Q: A methionine stands out among the lysines and arginines at this site on a Vibrio DUF3861 family protein. How does a 93-residue minibinder fare against it?

Target sequence: MFSLMKKQKHYTVTLTQMTGTDPNTVQTLTFEFEDRECLFKIIEKLKKGDIVEDNEVPRFALGLRLIGPLVMSNRKSSLFAEFVPHFKAFMANVKKRVKKS

Starting binder: MKPVEEMTEEEFKEVAKLLKGDKMPYAALEAQELAPYSLDEEFDKEGNSLLNRYLKADKKERKKIEKEMEEFLMQNLTEKEYKELMKIAEEAQ

This is the structural model for those sequences.
Amino acid sequence: MFSLMKKQKHYTVTLTQMTGTDPNTVQTLTFEFEDRECLFKIIEKLKKGDIVEDNEVPRFALGLRLIGPLVMSNRKSSLFAEFVPHFKAFMANVKKRVKKS
Amino acid sequence: MKPVEEMTEEEFKEVAKLLKGDKMPYAALEAQELAPYSLDEEFDKEGNSLLNRYLKADKKERKKIEKEMEEFLMQNLTEKEYKELMKIAEEAQ
């Protein structure tokens, strides 16, 4: 059974807000998440889709991996249920662009 | 059958009706539509292929395809995702 299942990939996200030149005033947020998808492979695929500028692709890819699983796991909640069909349609279009490239 | 990601809501409901009462094909259908963030073309291609084969198959072949569907889901989903998906399929019965 374990040999048939995909392993979770573990990610640590560290965000540092630079509000000046003094390193002692830097604000940092760190959180962790697990995902079955490889973010780095997704980034390379999304670059091929010509959806956003290449330097924006890491931001776009991470956003999808952070919001996507949350939308799915909360899809019965009224807030997310209303969004699901729009998110699905959006992702269908993203996939089309990646395939056509 | 067209790829699940290209279906309208009405087309999806029609296919879901054909799979009603069989938990594994229903779960396979849900995996293809409710995992919209995957950019894995092989996942999309294999999942759609299994669904097409199931819909065209007789009873004996369907049992074989259900086994293949289970293996496909286990190989492409985490244990947590698989359990949640199977719970959804059970509740839809």
């Amino acid at each position: 059974m374990f040999s048939l299942m995909k392993k979770q990939k573990h990610y640590t996200v560290t965000l540092t807000q630079m509000t000046g030149t003094d390193p002692n005033t830097v604000q940092t947020l760190t959180f962790e998440f697990e995902d079955r998808e490889c973010l780095f492979k997704i980034i390379e695929k999304l670059k091929k889709g010509d959806i956003v500028e290449d330097n924006e692709v890491p931001r776009f890819a991470l956003g999808l991996r952070l919001i996507g699983p949350l939308v799915m796991s909360n899809r019965k909640s009224s807030l997310f249920a209303e969004f699901v069909p729009h998110f699905k349609a959006f992702m269908a279009n993203v996939k089309k662009r990646v395939k056509k490239s | 059958m067209k790829p699940v990601e290209e279906m309208t809501e009405e087309e999806f409901k029609e296919v879901a009706k054909l799979l009603k009462g069989d938990k594994m094909p229903y779960a396979a259908l849900e995996a293809q539509e409710l995992a919209p963030y995957s950019l894995d073309e092989e996942f999309d291609k294999e999942g759609n292929s299994l669904l097409n084969r199931y819909l065209k198959a007789d009873k004996k072949e369907r049992k074989k395809i259900e086994k293949e569907m289970e293996e496909f889901l286990m190989q492409n989903l985490t244990e947590k995702e698989y359990k949640e998906l199977m719970k959804i399929a059970e509740e839809a019965q």

A: The structures and outcomes here all come from models, with no experiment behind them. Each candidate edits the binder and is compared with the reference, the best design so far.

Q: Does E81->W, in helix 5, give better affinity than the starting design has?

A: No, predicted affinity is about equal. Neither design settles into a reliable pose, so the tryptophan has no contacts to interpret.

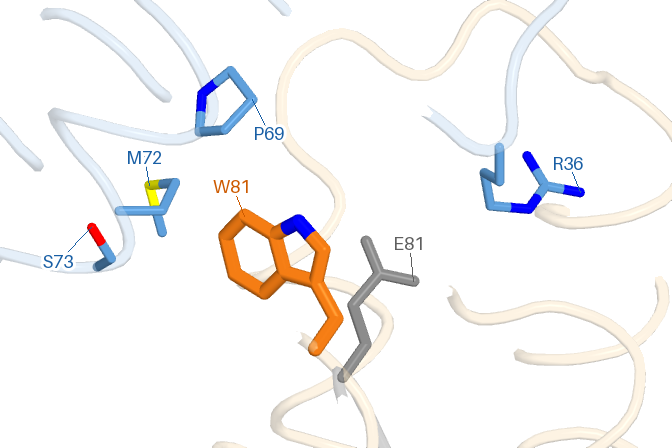
E81->W with target R36, P69, M72 and S73, showing the old side chain in gray, the new in orange and the target in blue. Only one of the repeated predictions is pictured each time, with dashes for its possible hydrogen bonds; the description keeps to bonds found in a majority of the models.

Q: Do T78->Y, in a loop, and I88->E, in helix 5, make it a weaker binder?

A: Not weaker, just equivalent in the model. The pose stays uncertain, and the starting design remains the reference.

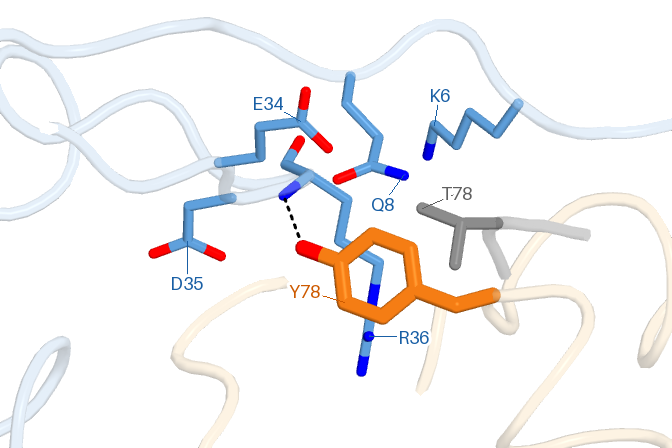
T78->Y with target K6, Q8, E34, D35 and R36.

Q: Can the loop edit E5->D be regarded as beneficial for engaging the target?

A: No, it is predicted to be inconsequential. The side chain shortens and keeps its charge, and the binder still has no clear placement.

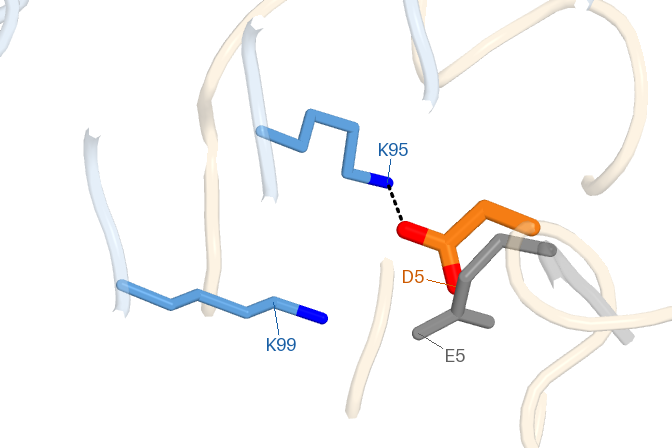
E5->D with target K95 and K99.

Q: Does P36->A, in the loop after helix 2, improve affinity?

A: Yes, predicted affinity is better. A credible pose appears, with the alanine against target K88. Removing proline's ring may free the loop to fit the target. This becomes the reference.

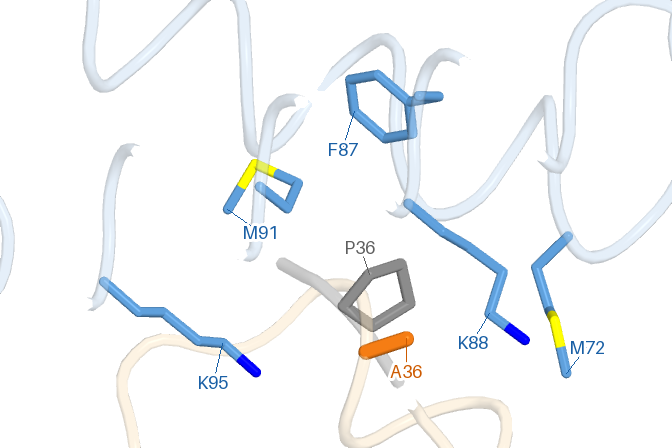
P36->A with target M72, F87, K88, M91 and K95.

Q: What about E30->R and E33->P in helix 2, with Y37->H in the following loop? Is that a weaker binder?

A: It is computed to be equivalent, and the reference stays. A salt bridge to target R75 gives way to like charges side by side, and proline loses the bridge to target K88. Histidine keeps tyrosine's backbone hydrogen bond to target R65 and its contact with M72 and F87. It adds another bond to R65 and packing on G68 and P69, which may offset the losses.

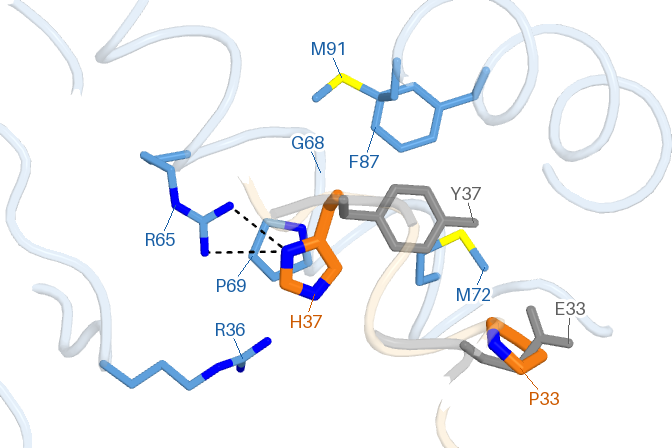
Y37->H and E33->P with target R65, G68, P69, M72 and F87.

Q: Is E33->A beneficial on its own?

A: No, the model finds it inconsequential. Alanine still rests against target K88 but gives up the salt bridge and the contact with target M72, so both seem dispensable here.

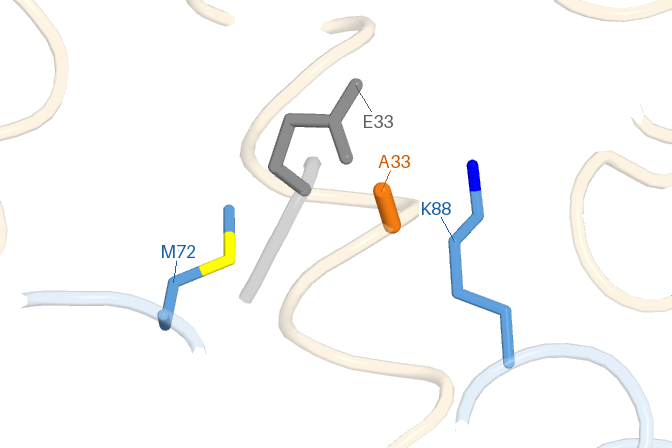
E33->A with target M72 and K88.

Q: Does the loop edit M7->Q, with E30->P and L34->R in helix 2, give better affinity?

A: No, predicted affinity is far poorer, and no dependable pose remains. Binder M7 only grazes target K88 in the reference, while E30 pairs with target R75 and L34 lies on target M72. Proline may disrupt the helix and arginine may suit this basic surface badly, but their effects cannot be separated.

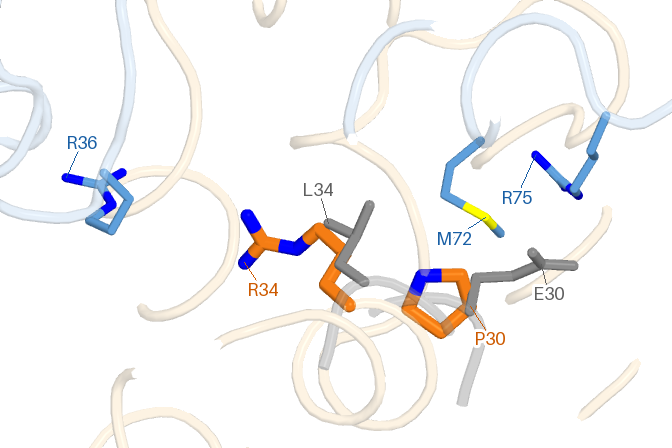
L34->R and E30->P with target R36, M72 and R75.

Q: Do the loop edits Y37->E and L77->E, with E79->I in helix 5, weaken binding?

A: Yes, the prediction is weaker binding, with an uncertain pose. Binder L77 only brushes target M5, while E79 contacts target F2 and Q8. Replacing the tyrosine ring on target M72 and F87 with a charge is a plausible cause, though it is not isolated.

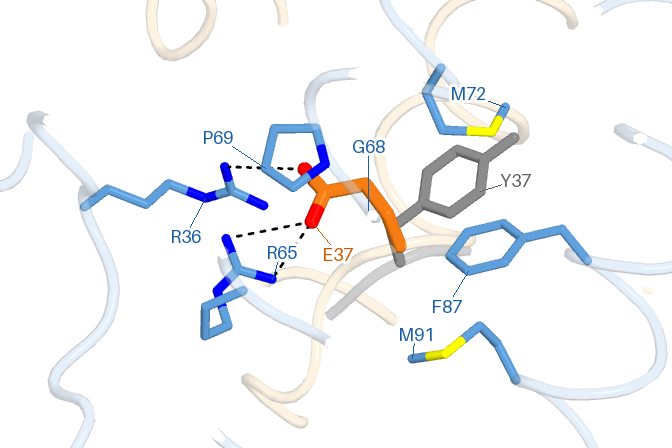
Y37->E with target R65, G68, P69, M72, F87 and M91.

Q: Can E30->L, the loop edit L39->H and Y82->K in helix 5 be regarded as beneficial?

A: No, they are strongly detrimental in the model, and the pose becomes unreliable. They remove the salt bridge to target R75, the leucine against target I42 and L46, and the ring on target F2 and M5. Any of these losses could contribute.

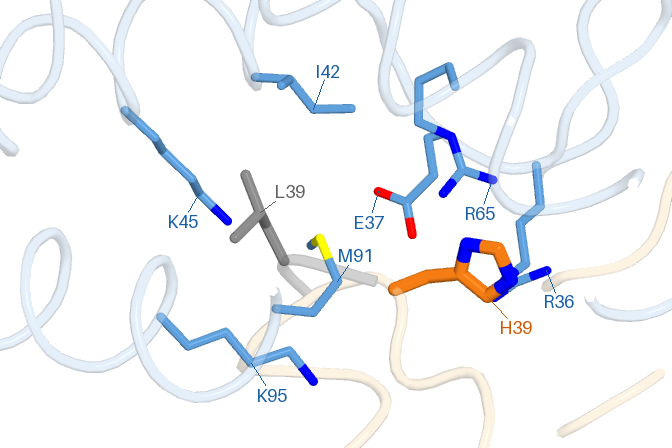
L39->H laid onto the earlier pose, with target E37, I42, K45, M91 and K95.

Q: Does T78->Q improve affinity?

A: No, predicted affinity is about equal. Threonine's packing on target Q8, D35 and R36 is traded for a hydrogen bond to the backbone of target E34, apparently an even exchange.

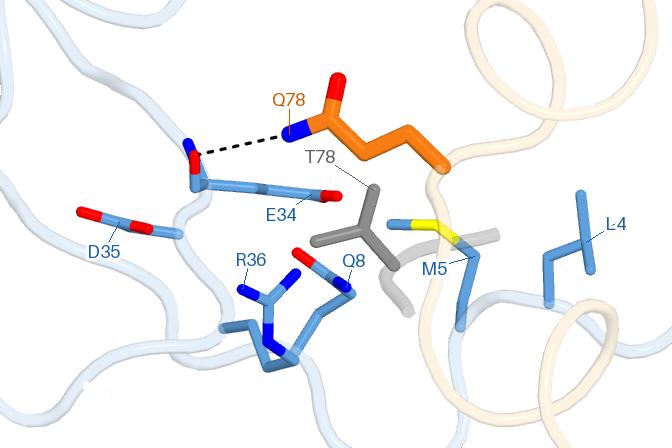
T78->Q with target Q8, E34, D35 and R36.

Q: Do D40->E, in a loop, and E81->G make a weaker binder?

A: Yes, a weaker one by prediction, with no settled pose. In the reference, D40 forms a salt bridge with target K7, and E81 with target R36. The longer acid may fit less well, or glycine may cost a bridge and loosen helix 5.

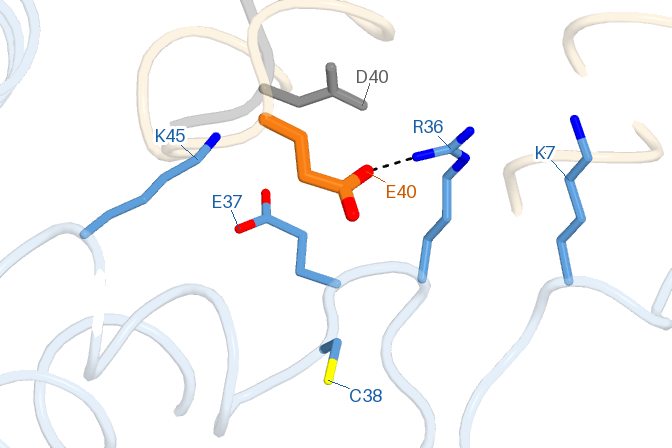
D40->E with target K7, R36, E37 and K45.

Q: Is L39->R beneficial?

A: No, it is predicted to be detrimental, and the pose is again uncertain. Leucine lies against target I42, L46 and K95. Arginine probably brings unwelcome charge to a greasy patch bordered by lysines.

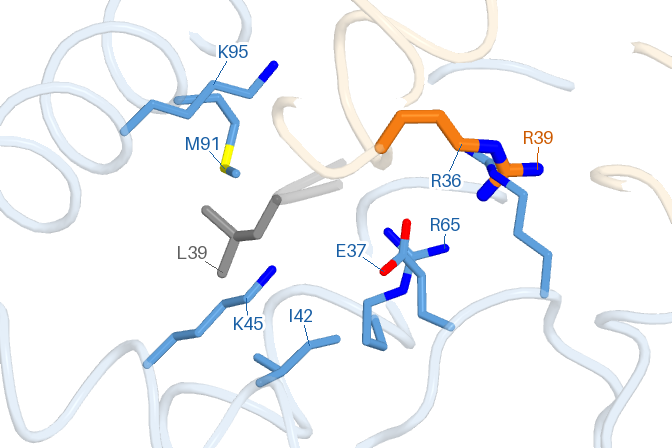
L39->R laid onto the earlier pose, with target I42, K45, M91 and K95.

Q: Do L39->M and L77->Y give better affinity?

A: Yes, predicted affinity is far better, and this becomes the reference. Methionine keeps the contacts with target I42 and L46, reaches V94 and V98, and adds a backbone hydrogen bond to target E37. The tyrosine only skims target L4. A flexible nonpolar chain fitting the patch is the likelier explanation, but neither edit appears alone.

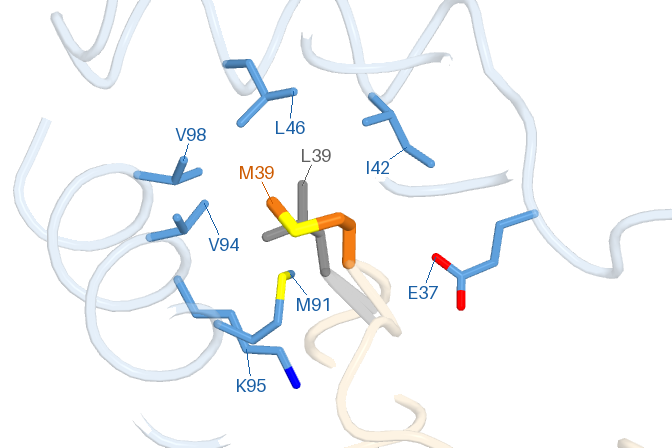
L39->M with target E37, I42, L46, V94 and V98.

Q: Does L34->F make this a weaker binder?

A: Yes, it is modelled as weaker. Leucine touches target M72 and R75, whereas phenylalanine keeps M72 and swaps R75 for S73. The bulkier ring may sit less comfortably in this design.

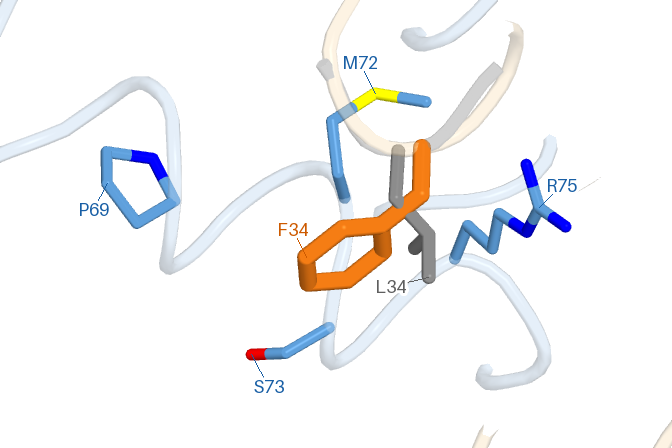
L34->F with target P69, M72, S73 and R75.

Q: Can the loop edits A36->Y and S38->P, with E81->L, be regarded as beneficial?

A: No, they are predicted to be strongly detrimental. The pose shifts, with the tyrosine on target M91 and the leucine on target P69. Hydrogen bonds from the old alanine and serine to target K95 disappear, as do serine's to target E37 and glutamate's to target Q8. Bulk and rigidity in this loop may be responsible.

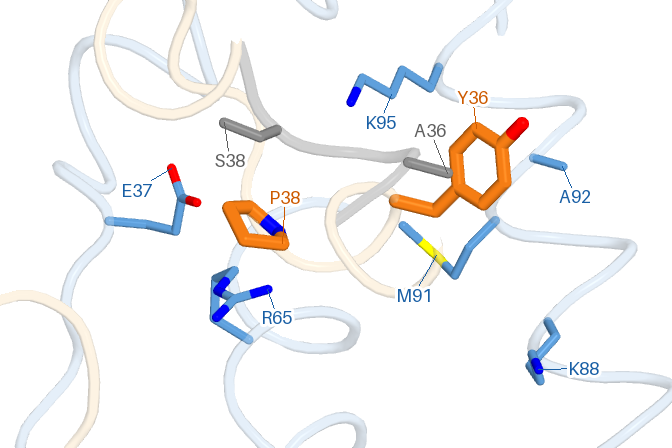
A36->Y and S38->P, with the old binder laid onto the new pose, beside target E37, K88, M91 and K95.

Q: Does A35->E in helix 2, with E81->R and A92->N in helix 5, improve affinity?

A: Yes, computed affinity is better, and all three carry into the new reference. Where alanine only grazes target K95, glutamate forms a salt bridge with target R36, despite the like charge of target E37 nearby. Asparagine gains a hydrogen bond to target K76, while arginine drops the bond to target Q8 and finds no lasting partner. The new polar contacts may share the credit.

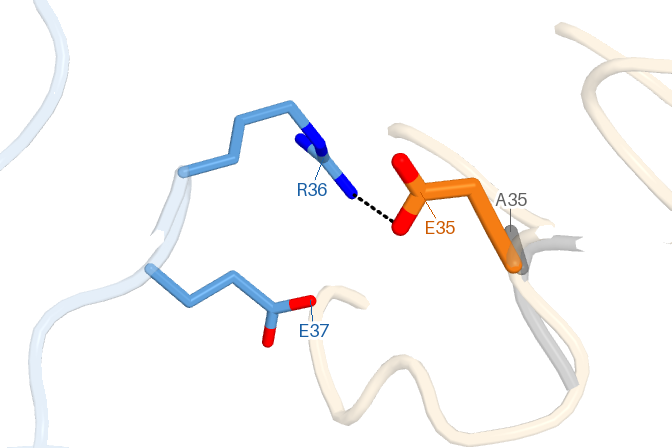
A35->E with target R36 and E37.

Q: On this reference, does L34->F weaken binding?

A: Not weaker, just equivalent in the prediction, so leucine stays. The ring again trades target R75 for S73 and keeps M72, but now also meets P69. That may compensate, suggesting that its cost depends on the surrounding design.

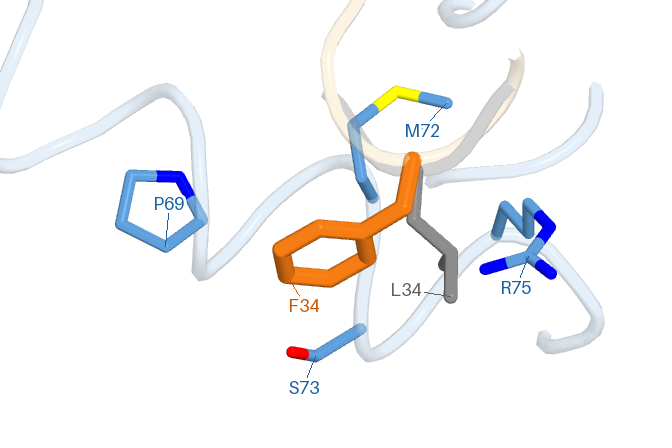
L34->F with target P69, M72, S73 and R75.

Q: Is E33->K beneficial?

A: No, it is strongly detrimental in the model. The salt bridge to target K88 goes, lysine hardly reaches M72 or K88, and binder V4 and A36 also lose contacts. Since alanine is tolerated on an earlier reference, repulsion from K88 is a likelier cause than the missing bridge alone.

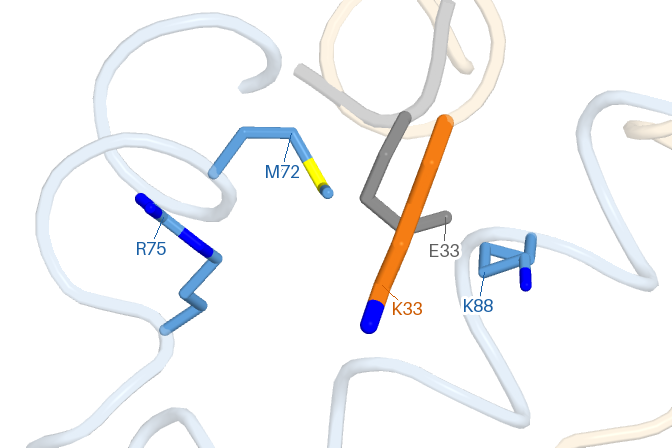
E33->K with target M72, R75 and K88.

Q: Do T78->D and Y82->R give better affinity?

A: No, predicted affinity is about equal, and the reference stands. Position 78 moves from target K7 and Q8 to M5, while position 82 lets go of M5. A new backbone hydrogen bond between binder Q75 and target K6 may help balance the losses.

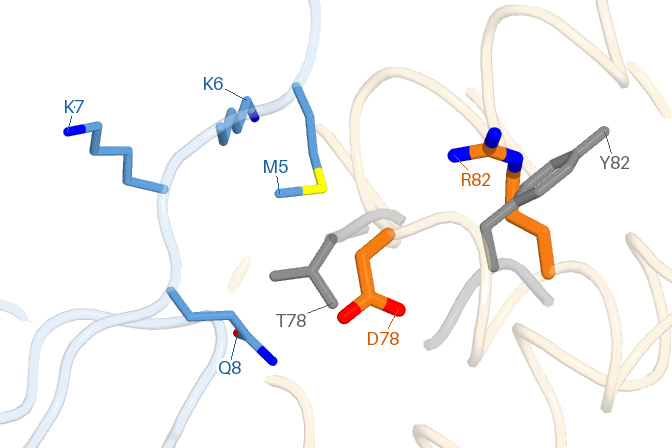
T78->D and Y82->R with target M5, K6, K7 and Q8.

Q: Which design is best overall?

A: The one carrying A35->E, P36->A, L39->M, L77->Y, E81->R and A92->N. It is predicted to bind far better than the start, with a confidently modelled interface.

Final binder: MKPVEEMTEEEFKEVAKLLKGDKMPYAALEAQELEAYSMDEEFDKEGNSLLNRYLKADKKERKKIEKEMEEFLMQNYTEKRYKELMKIAEENQ

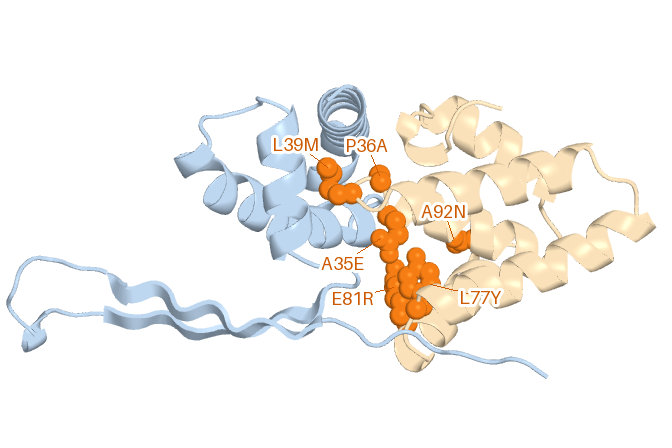
The final complex, with the target pale blue, the binder pale orange and side chains that differ from the start as orange spheres.

Q: What does this target want from a binder?

A: The predictions favor an interface carried by the end of binder helix 2 and the following loop. They favor leucine at 34 against target M72 and R75, a small alanine at 36, and a ring at 37 across target P69, M72, F87 and M91. Serine at 38 supplies hydrogen bonds, and position 39 suits a flexible nonpolar chain against target I42 and V94.

Around that core, acids meet the target's basic residues: binder E30 pairs with R75, E33 with K88, E35 and D40 with R36, and D44 with K95. Some of these bridges appear expendable, and position 78 accepts varied side chains.

The clearest things to avoid are positive charge at 33 or 39 and proline at 36. With less certainty, since the evidence comes from combined edits, the predictions also discourage arginine at 34, bulk at 36, an acid at 37 and proline at 38.